Designing a minibinder against a Nudix hydrolase domain-containing protein

The target is a Nudix hydrolase domain-containing protein: MTATDHRRSRVSAGLLMFRRKNDALEVLLVHPGGPFFQRKDDGAWTIPKGEASPGEDLFARARTEFEEELGISPPACAKPPSRKSYGEPGATAGRSGDWIALGSIKQKGGKTVYAWAFEGDLPGSFELKSNTFEIEWPPRSGKLKEFPEIDRAEFFPEEIARRKINPAQAPFLDRLRAALQ

The starting binder is: MSEEDLSPEDKETLEEVLEYLKSLRERMKNSGVKVSPSLYSRFDDYAEYAGDRPQEVVDQMRAAQ

Backbone model:
């Protein structure tokens, strides 16, 4: 018997770090490493995010993934965002201290991504130090190759970020802008 | 350009890519080795990209061969 509960959709959670530079809104995106995206750019970038286990605290997952991918600690949060912050699909973004809840979006194939935003910057000493993974590449070659999980991290002005980001995540940019007005 | 517009040969190549991604995820889950949650999320992202830009993925796979 196929259990319908674990076939439904996978969930990821991530963070959208933003900053103001010369009154322009910029957001941090990451570019996936490995052979699949190696020569892809527009539409290939994503917020830092990772898959959550069923029932897992999504906000905690998002913070953990951000720290693991970038080596930067997100702001502390003594009180988790309210249920409105995890919110109804399409709900307005909510705030909890330094945090903006951006709600969720659906990517094709049924994956749902939840996101939160915070204001921050990369330290001047920032160096991307990515975990690696190993896969057989090319397929059926018998050759194992090692790749970084993330090969670039970059702030983009909002209008450029819209071109770079996975198109399904573009509503996060809209919701961030709306929340900052 | 959708997957439905591909030649039969190109559709076969795309299906091989998607099957490879699926098998990678399954093997990693079954291996007992901890795998980064971001890596699982990225395999899904590439499968989605392949659905949006199938000719690019087909061309990339042929170049890698």
């Amino acid at each position: 018997m196929t259990a319908t509960d674990h076939r439904r959709s996978r969930v990821s959670a991530g963070l959208l770090m933003f900053r103001r530079k010369n009154d322009a809104l910029e957001v941090l995106l990451v570019h996936p490493g490995g052979p699949f995206f190696q020569r892809k750019d527009d539409g290939a970038w994503t917020i830092p995010k990772g898959e959550a286990s069923p029932g897992e605290d999504l906000f905690a997952r998002a913070r953990t993934e951000f720290e693991e991918e970038l080596g930067i600690s997100p702001p502390a949060c003594a009180k988790p965002p309210s249920r409105k912050s995890y919110g109804e699909p399409g709900a307005t973004a909510g705030r909890s201290g330094d945090w903006i809840a951006l709600g969720s979006i659906k990517q094709k194939g049924g994956k749902t991504v939840y996101a939160w935003a915070f204001e921050g910057d990369l330290p001047g000493s920032f160096e991307l130090k990515s975990n690696t993974f190993e896969i057989e590449w090319p397929p059926r070659s018998g050759k194992l190759k090692e790749f970084p999980e993330i090969d670039r991290a970059e702030f983009f002005p909002e209008e450029i970020a819209r071109r770079k980001i996975n198109p399904a995540q573009a509503p996060f940019l809209d919701r961030l802008r709306a929340a900052l007005q | 350009m959708s997957e439905e517009d591909l030649s039969p040969e190109d559709k076969e190549t795309l299906e091989e890519v998607l099957e490879y991604l699926k098998s990678l995820r399954e093997r990693m889950k079954n291996s007992g080795v901890k795998v980064s949650p971001s890596l699982y999320s990225r395999f899904d992202d590439y499968a989605e990209y392949a659905g949006d830009r199938p000719q690019e993925v087909v061309d990339q796979m042929r170049a890698a061969q």

All changes in binding described here are computed from predicted structures, and nothing is measured.

The first variant, R42H+D45S in the binder's second helix, gives a predicted loss. Binder R42 rests against target P32 and hydrogen-bonds to the backbone of target E149, while binder D45 forms salt bridges with target K49 and K111. Both replacements shorten the side chain and largely remove its charge, which could cost these interactions, but the variant's placement is too uncertain to tell. The starting sequence remains the working design.

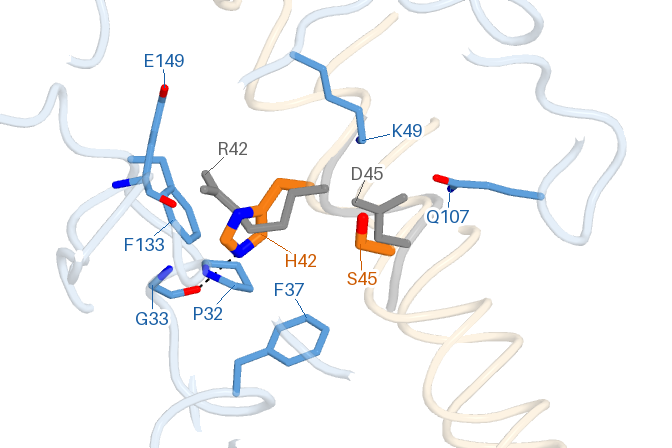
R42H+D45S is shown with old side chains in gray, new ones in orange and target residues, including P32, K49 and E149, in blue. Throughout, dashed lines are the polar contacts of just the one model drawn; the text goes by what most predictions agree on, which may be fewer bonds.

With R42Y alone, the modelled interface improves. The tyrosine keeps arginine's contact with target P32, adds T46, E69 and I150, and trades the hydrogen bond to E149 for bonds to E69 and the K49 backbone. A ring tipped with a hydroxyl appears to suit this partly nonpolar, partly polar site. R42Y enters the working design.

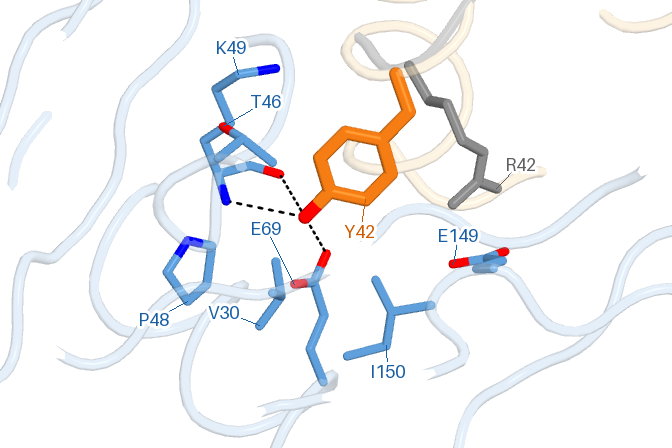
R42Y is shown with target T46, K49, E69 and I150.

D45E+E56L brings a predicted loss and is set aside. The longer E45 still pairs with target K49 and gains a hydrogen bond to N166, but gives up K111 and F37. In the binder's third helix, position 56 loses its backbone hydrogen bond to target K40. Either replacement could be responsible, though E45 shows that preserving a charge need not preserve its partners.

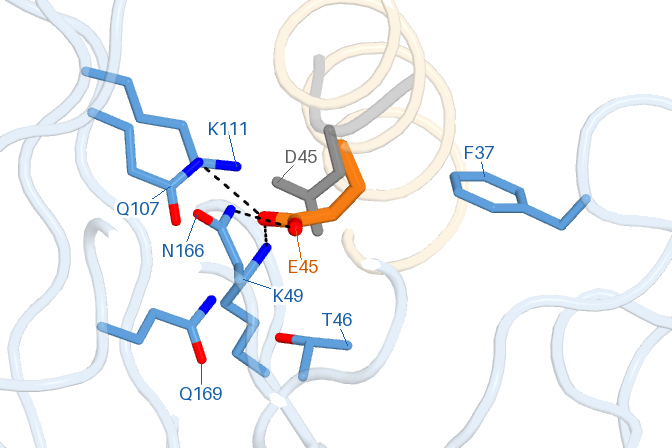
D45E is shown among target F37, K49, Q107, K111 and N166.

The modelled interface deteriorates with E56A, so glutamate stays. Alanine only grazes target K40, and the backbone hydrogen bond disappears, as it does with leucine. Since the backbone atoms are unchanged, glutamate may help indirectly, its negative charge holding this helix near the lysine.

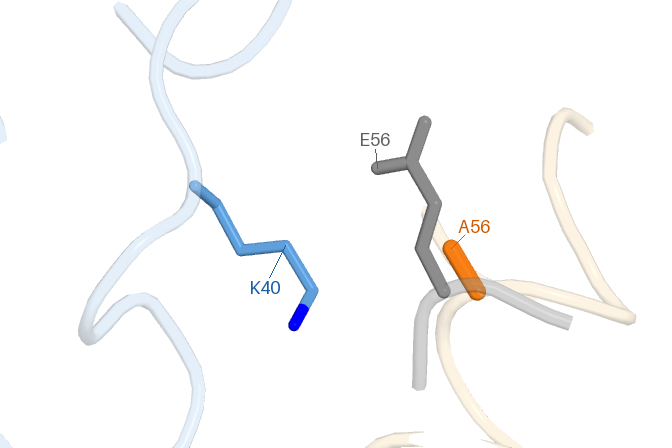
E56A is shown beside target K40.

L21W+Y42W produces a predicted loss. In the first helix, W21 extends leucine's contact with target F36 to P35, I135 and W137. Binder W42, however, retains only target P32 and loses the tyrosine's hydrogen bonds. The bulkier ring may fit poorly, although the pair does not separate the two effects. Neither replacement is kept.

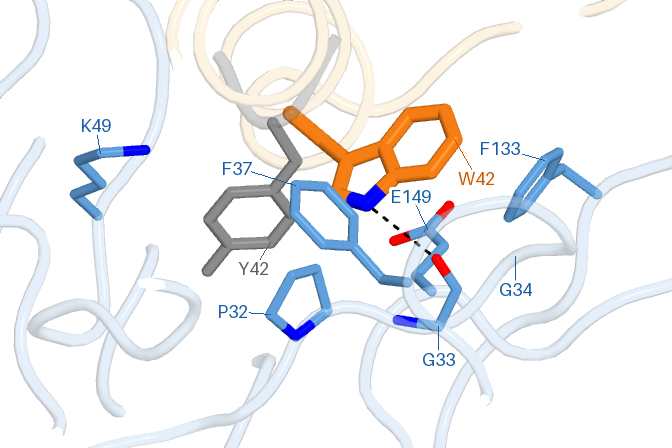
Y42W is shown with target P32, F37, K49 and F133.

K29Y, in the first helix, registers as a predicted loss and is dropped. Lysine has no lasting partner, whereas tyrosine lies against target R8. Along the same helix, though, binder E16 loses its salt bridge to target R140 and binder Y20 leaves target W137. The new contact may come at the expense of established ones.

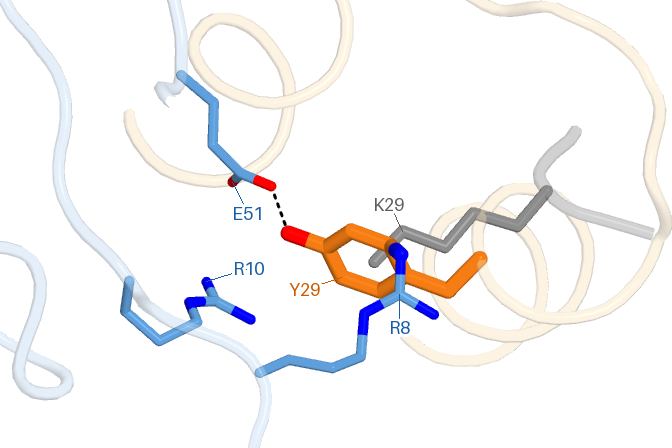
K29Y is shown near target R8, R10 and E51.

With S41Q+Q60N, the modelled interface deteriorates sharply. In the second helix, Q41 keeps serine's hydrogen bonds to target S12 and K111 but no longer bonds to K49. In the third, the shorter N60 loses glutamine's bonds to the backbone of target P35 and F36. Hydrogen bonds depend closely on reach, so either change in length could matter. The working design stands.

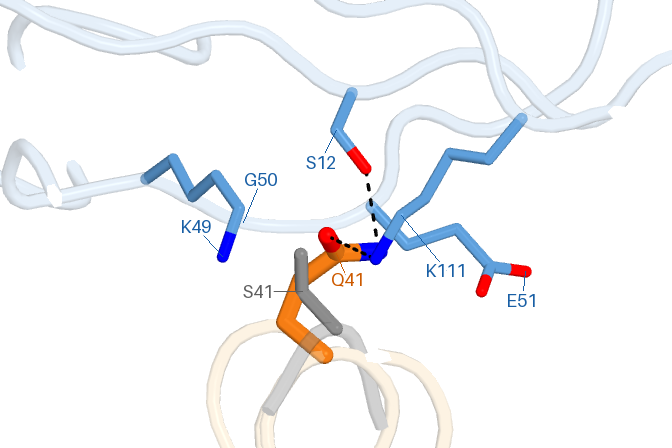
S41Q is shown among target S12, K49, G50 and K111.

R25L leaves the modelled interface about level and is not adopted. This first-helix arginine forms a salt bridge with target E51 but also sits near the positive target R10, and leucine engages neither. Removing an attraction and a repulsion together may balance out. The binder also shifts, exchanging contacts around target E136 and R140.

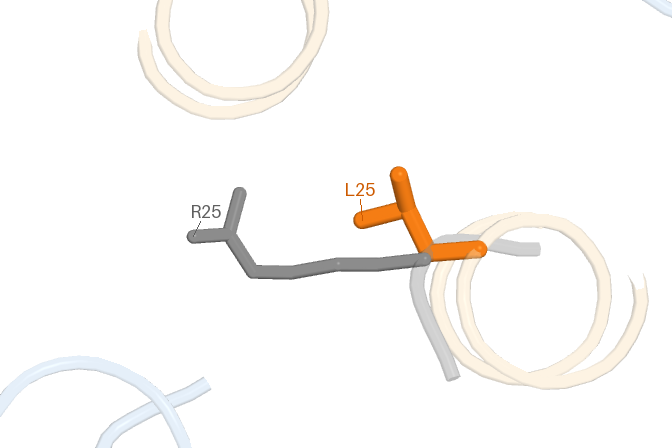
R25L is shown with the old binder overlaid on the new pose and no target residue near enough to draw.

F43E causes a large predicted loss. Phenylalanine in the second helix lies against target F133, while glutamate finds no stable partner. A charged group is probably a poor substitute beside this aromatic surface, where it would shed water with little compensation. F43 stays.

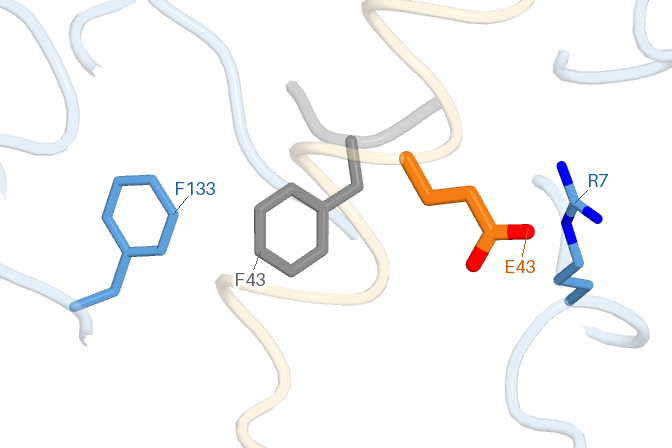
F43E is shown with target R7 and F133.

Y46N makes little predicted difference. Tyrosine, in the second helix, touches target F36 and F37, and asparagine keeps only F37. The full ring seems dispensable in this setting, but the working design retains it.

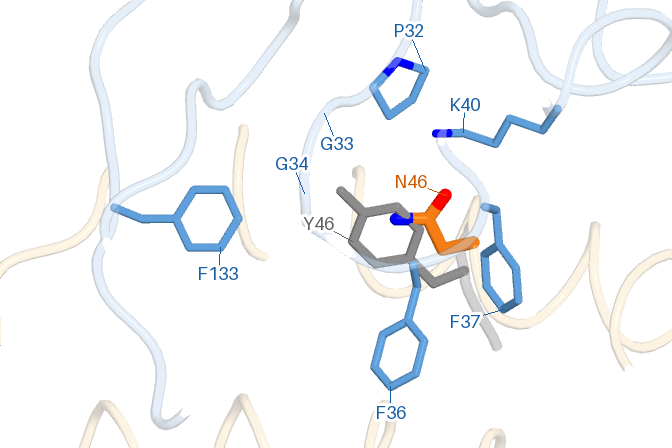
Y46N is shown near target F36, F37 and K40.

R27K yields a predicted gain and joins the working design. This first-helix arginine has no persistent target contact, and lysine only brushes target E136. Their opposite charges are compatible, but so faint a contact does not explain the gain.

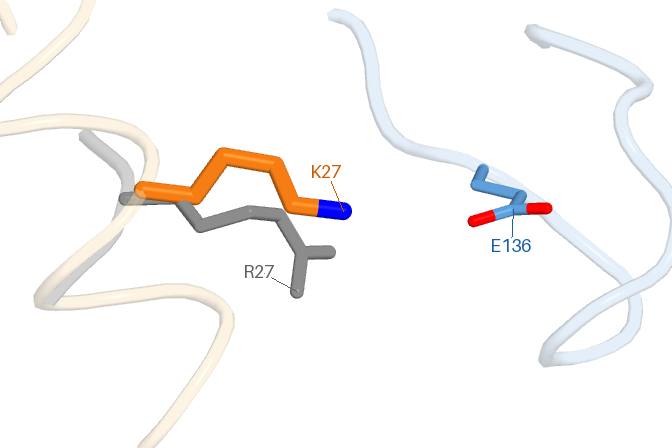
R27K is shown beside target E136.

M28D+F43M leads to a large predicted loss and is discarded. Binder M28, in the first helix, skims target F133, E134 and I135, whereas aspartate holds no contact. At position 43, methionine keeps target F36 but loses F133, and the binder moves. Losing F133 echoes F43E, although a new charge near the same nonpolar patch could also contribute.

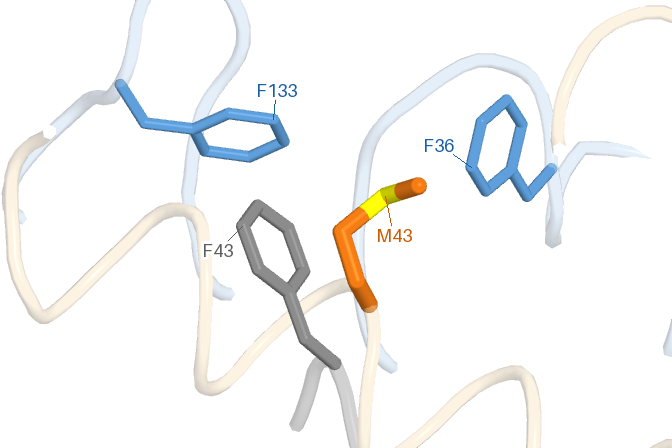
F43M is shown with target F36 and F133.

With R25L+S41E, the modelled interface improves greatly, and both replacements are carried forward. L25 again gives up arginine's contacts with target R10 and E51. Binder E41 keeps the hydrogen bond to target S12 and forms salt bridges with K49 and K111, where serine offers hydrogen bonds. Because R25L alone is neutral in a nearly identical background, S41E is the likelier source of the gain, with the lysines apparently outweighing the nearby negative charge of target E51. The binder also repositions, pairing its E9 with target R39 and its D10 with target K40, so the benefit may not be wholly local.

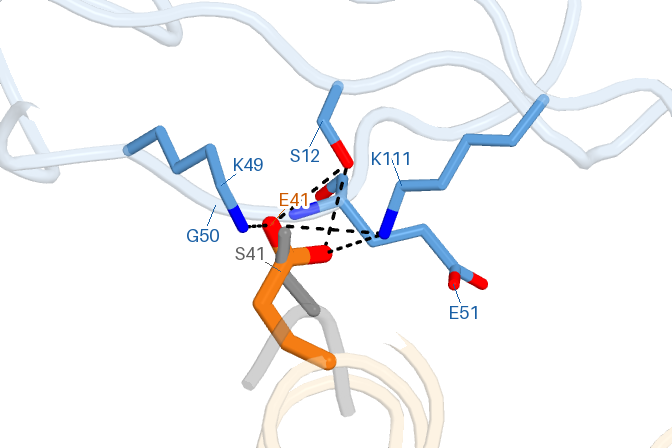
S41E is shown among target S12, K49, E51 and K111.

For L39V+Y40V, the result is a large predicted loss. Binder L39 reaches target F133 and I135, but valine reaches only I135, and position 40 loses its light contact with target E51. Valine is shorter than either residue and less favorable in a helix, so both packing and the stability of the second helix may suffer. Neither replacement is retained.

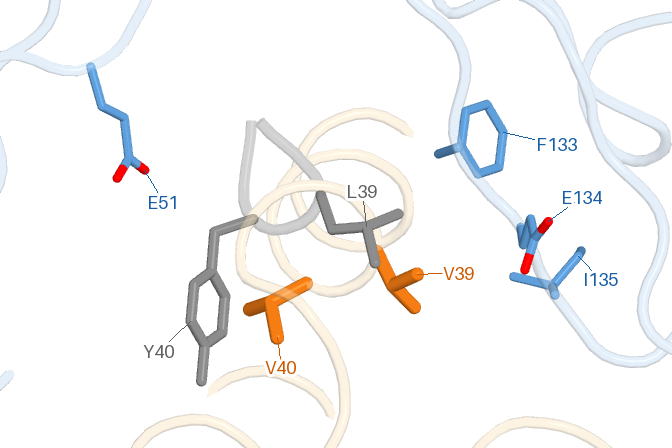
L39V+Y40V is shown with target E51, F133 and I135.

The modelled interface is essentially unchanged by K27Y. In the working design's current pose, K27 forms a salt bridge with target E136, and tyrosine has no regular partner. That bridge appears to contribute little overall, as is common for charge pairs that compete with water. K27 remains.

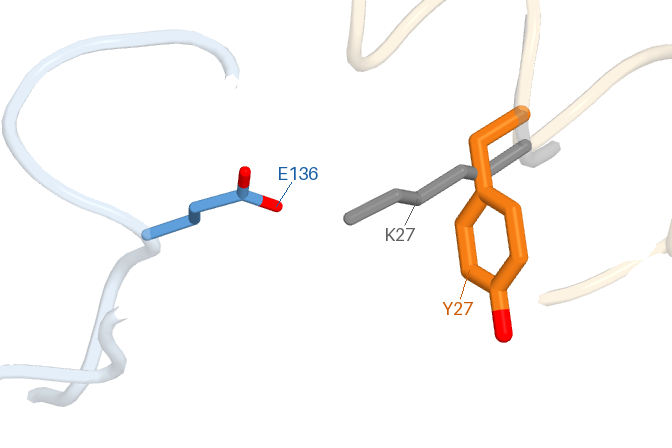
K27Y is shown beside target E136.

S38V+E41D comes out about even in the prediction and is not taken up. In the second helix, V38 sits more fully against target E149 than serine does. Binder D41 keeps the hydrogen bond to target S12 and the salt bridges to K49 and K111, though not the bond to the E51 backbone. Unless the replacements offset each other, charge matters more than length at position 41.

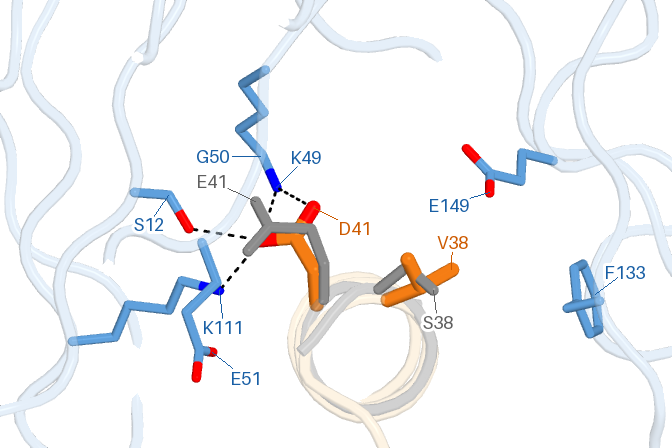
S38V+E41D is shown with target S12, K49, K111 and E149.

Under R62F, the modelled interface deteriorates markedly, so arginine stays. This third-helix residue forms a salt bridge with target E51 despite lying near R10. Phenylalanine lies against target R8 and R10 but cannot pair with E51, and binder T13 loses its hold on target F36 and K40. With binder R25 gone, R62 may be an important counter-charge for target E51.

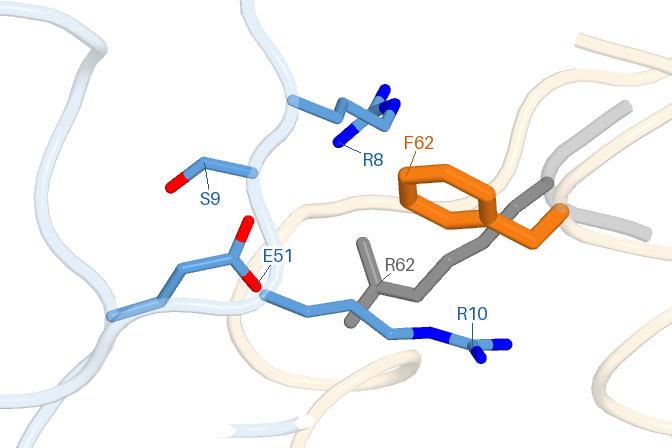
R62F is shown near target R8, R10 and E51.

A63T has no appreciable predicted effect and is left out. Neither side chain at this third-helix position keeps contact with the target, which fits the neutral result.

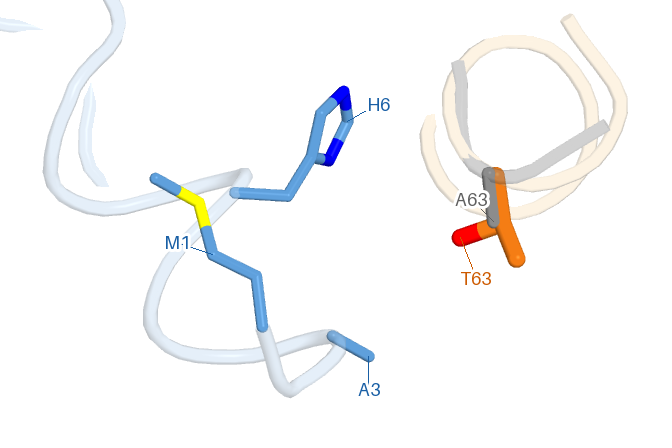
A63T is shown with target M1, A3 and H6.

The best design overall carries R25L+R27K+S41E+R42Y and shows a large predicted gain over the start, with a confidently modelled interface. Its sequence is: MSEEDLSPEDKETLEEVLEYLKSLLEKMKNSGVKVSPSLYEYFDDYAEYAGDRPQEVVDQMRAAQ

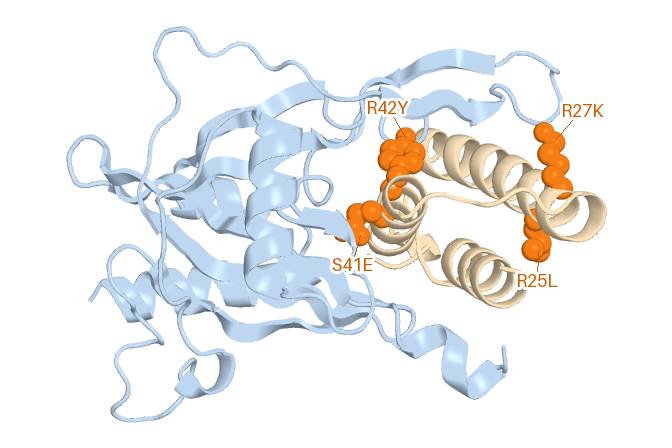
The final complex shows the target in pale blue, the binder in pale orange and the side chains that differ from the start as orange spheres.

The predictions favor a binder whose second helix combines charge pairing with aromatic packing. Position 41 does best with an acidic side chain facing target K49 and K111, and aspartate appears able to stand in for glutamate. Binder D44 and D45 add salt bridges in the same basic region. Tyrosine is the preferred residue among those tried at position 42. In the final pose it lies among target P32, F36, F37 and F133 and hydrogen-bonds to the backbone of G33 and F36.

Around this center, the predictions favor keeping phenylalanine at 43 and probably leucine at 39, near the target's nonpolar F36, F133 and I135, along with glutamate at 56 and arginine at 62. Binder positions 27, 46 and 63 each tolerate some change. The predictions disfavor an acid at 43, phenylalanine at 62, paired valines at 39 and 40, and the combinations S41Q+Q60N and M28D+F43M. They also caution against adding a large ring that picks up a local contact while established ones are lost elsewhere.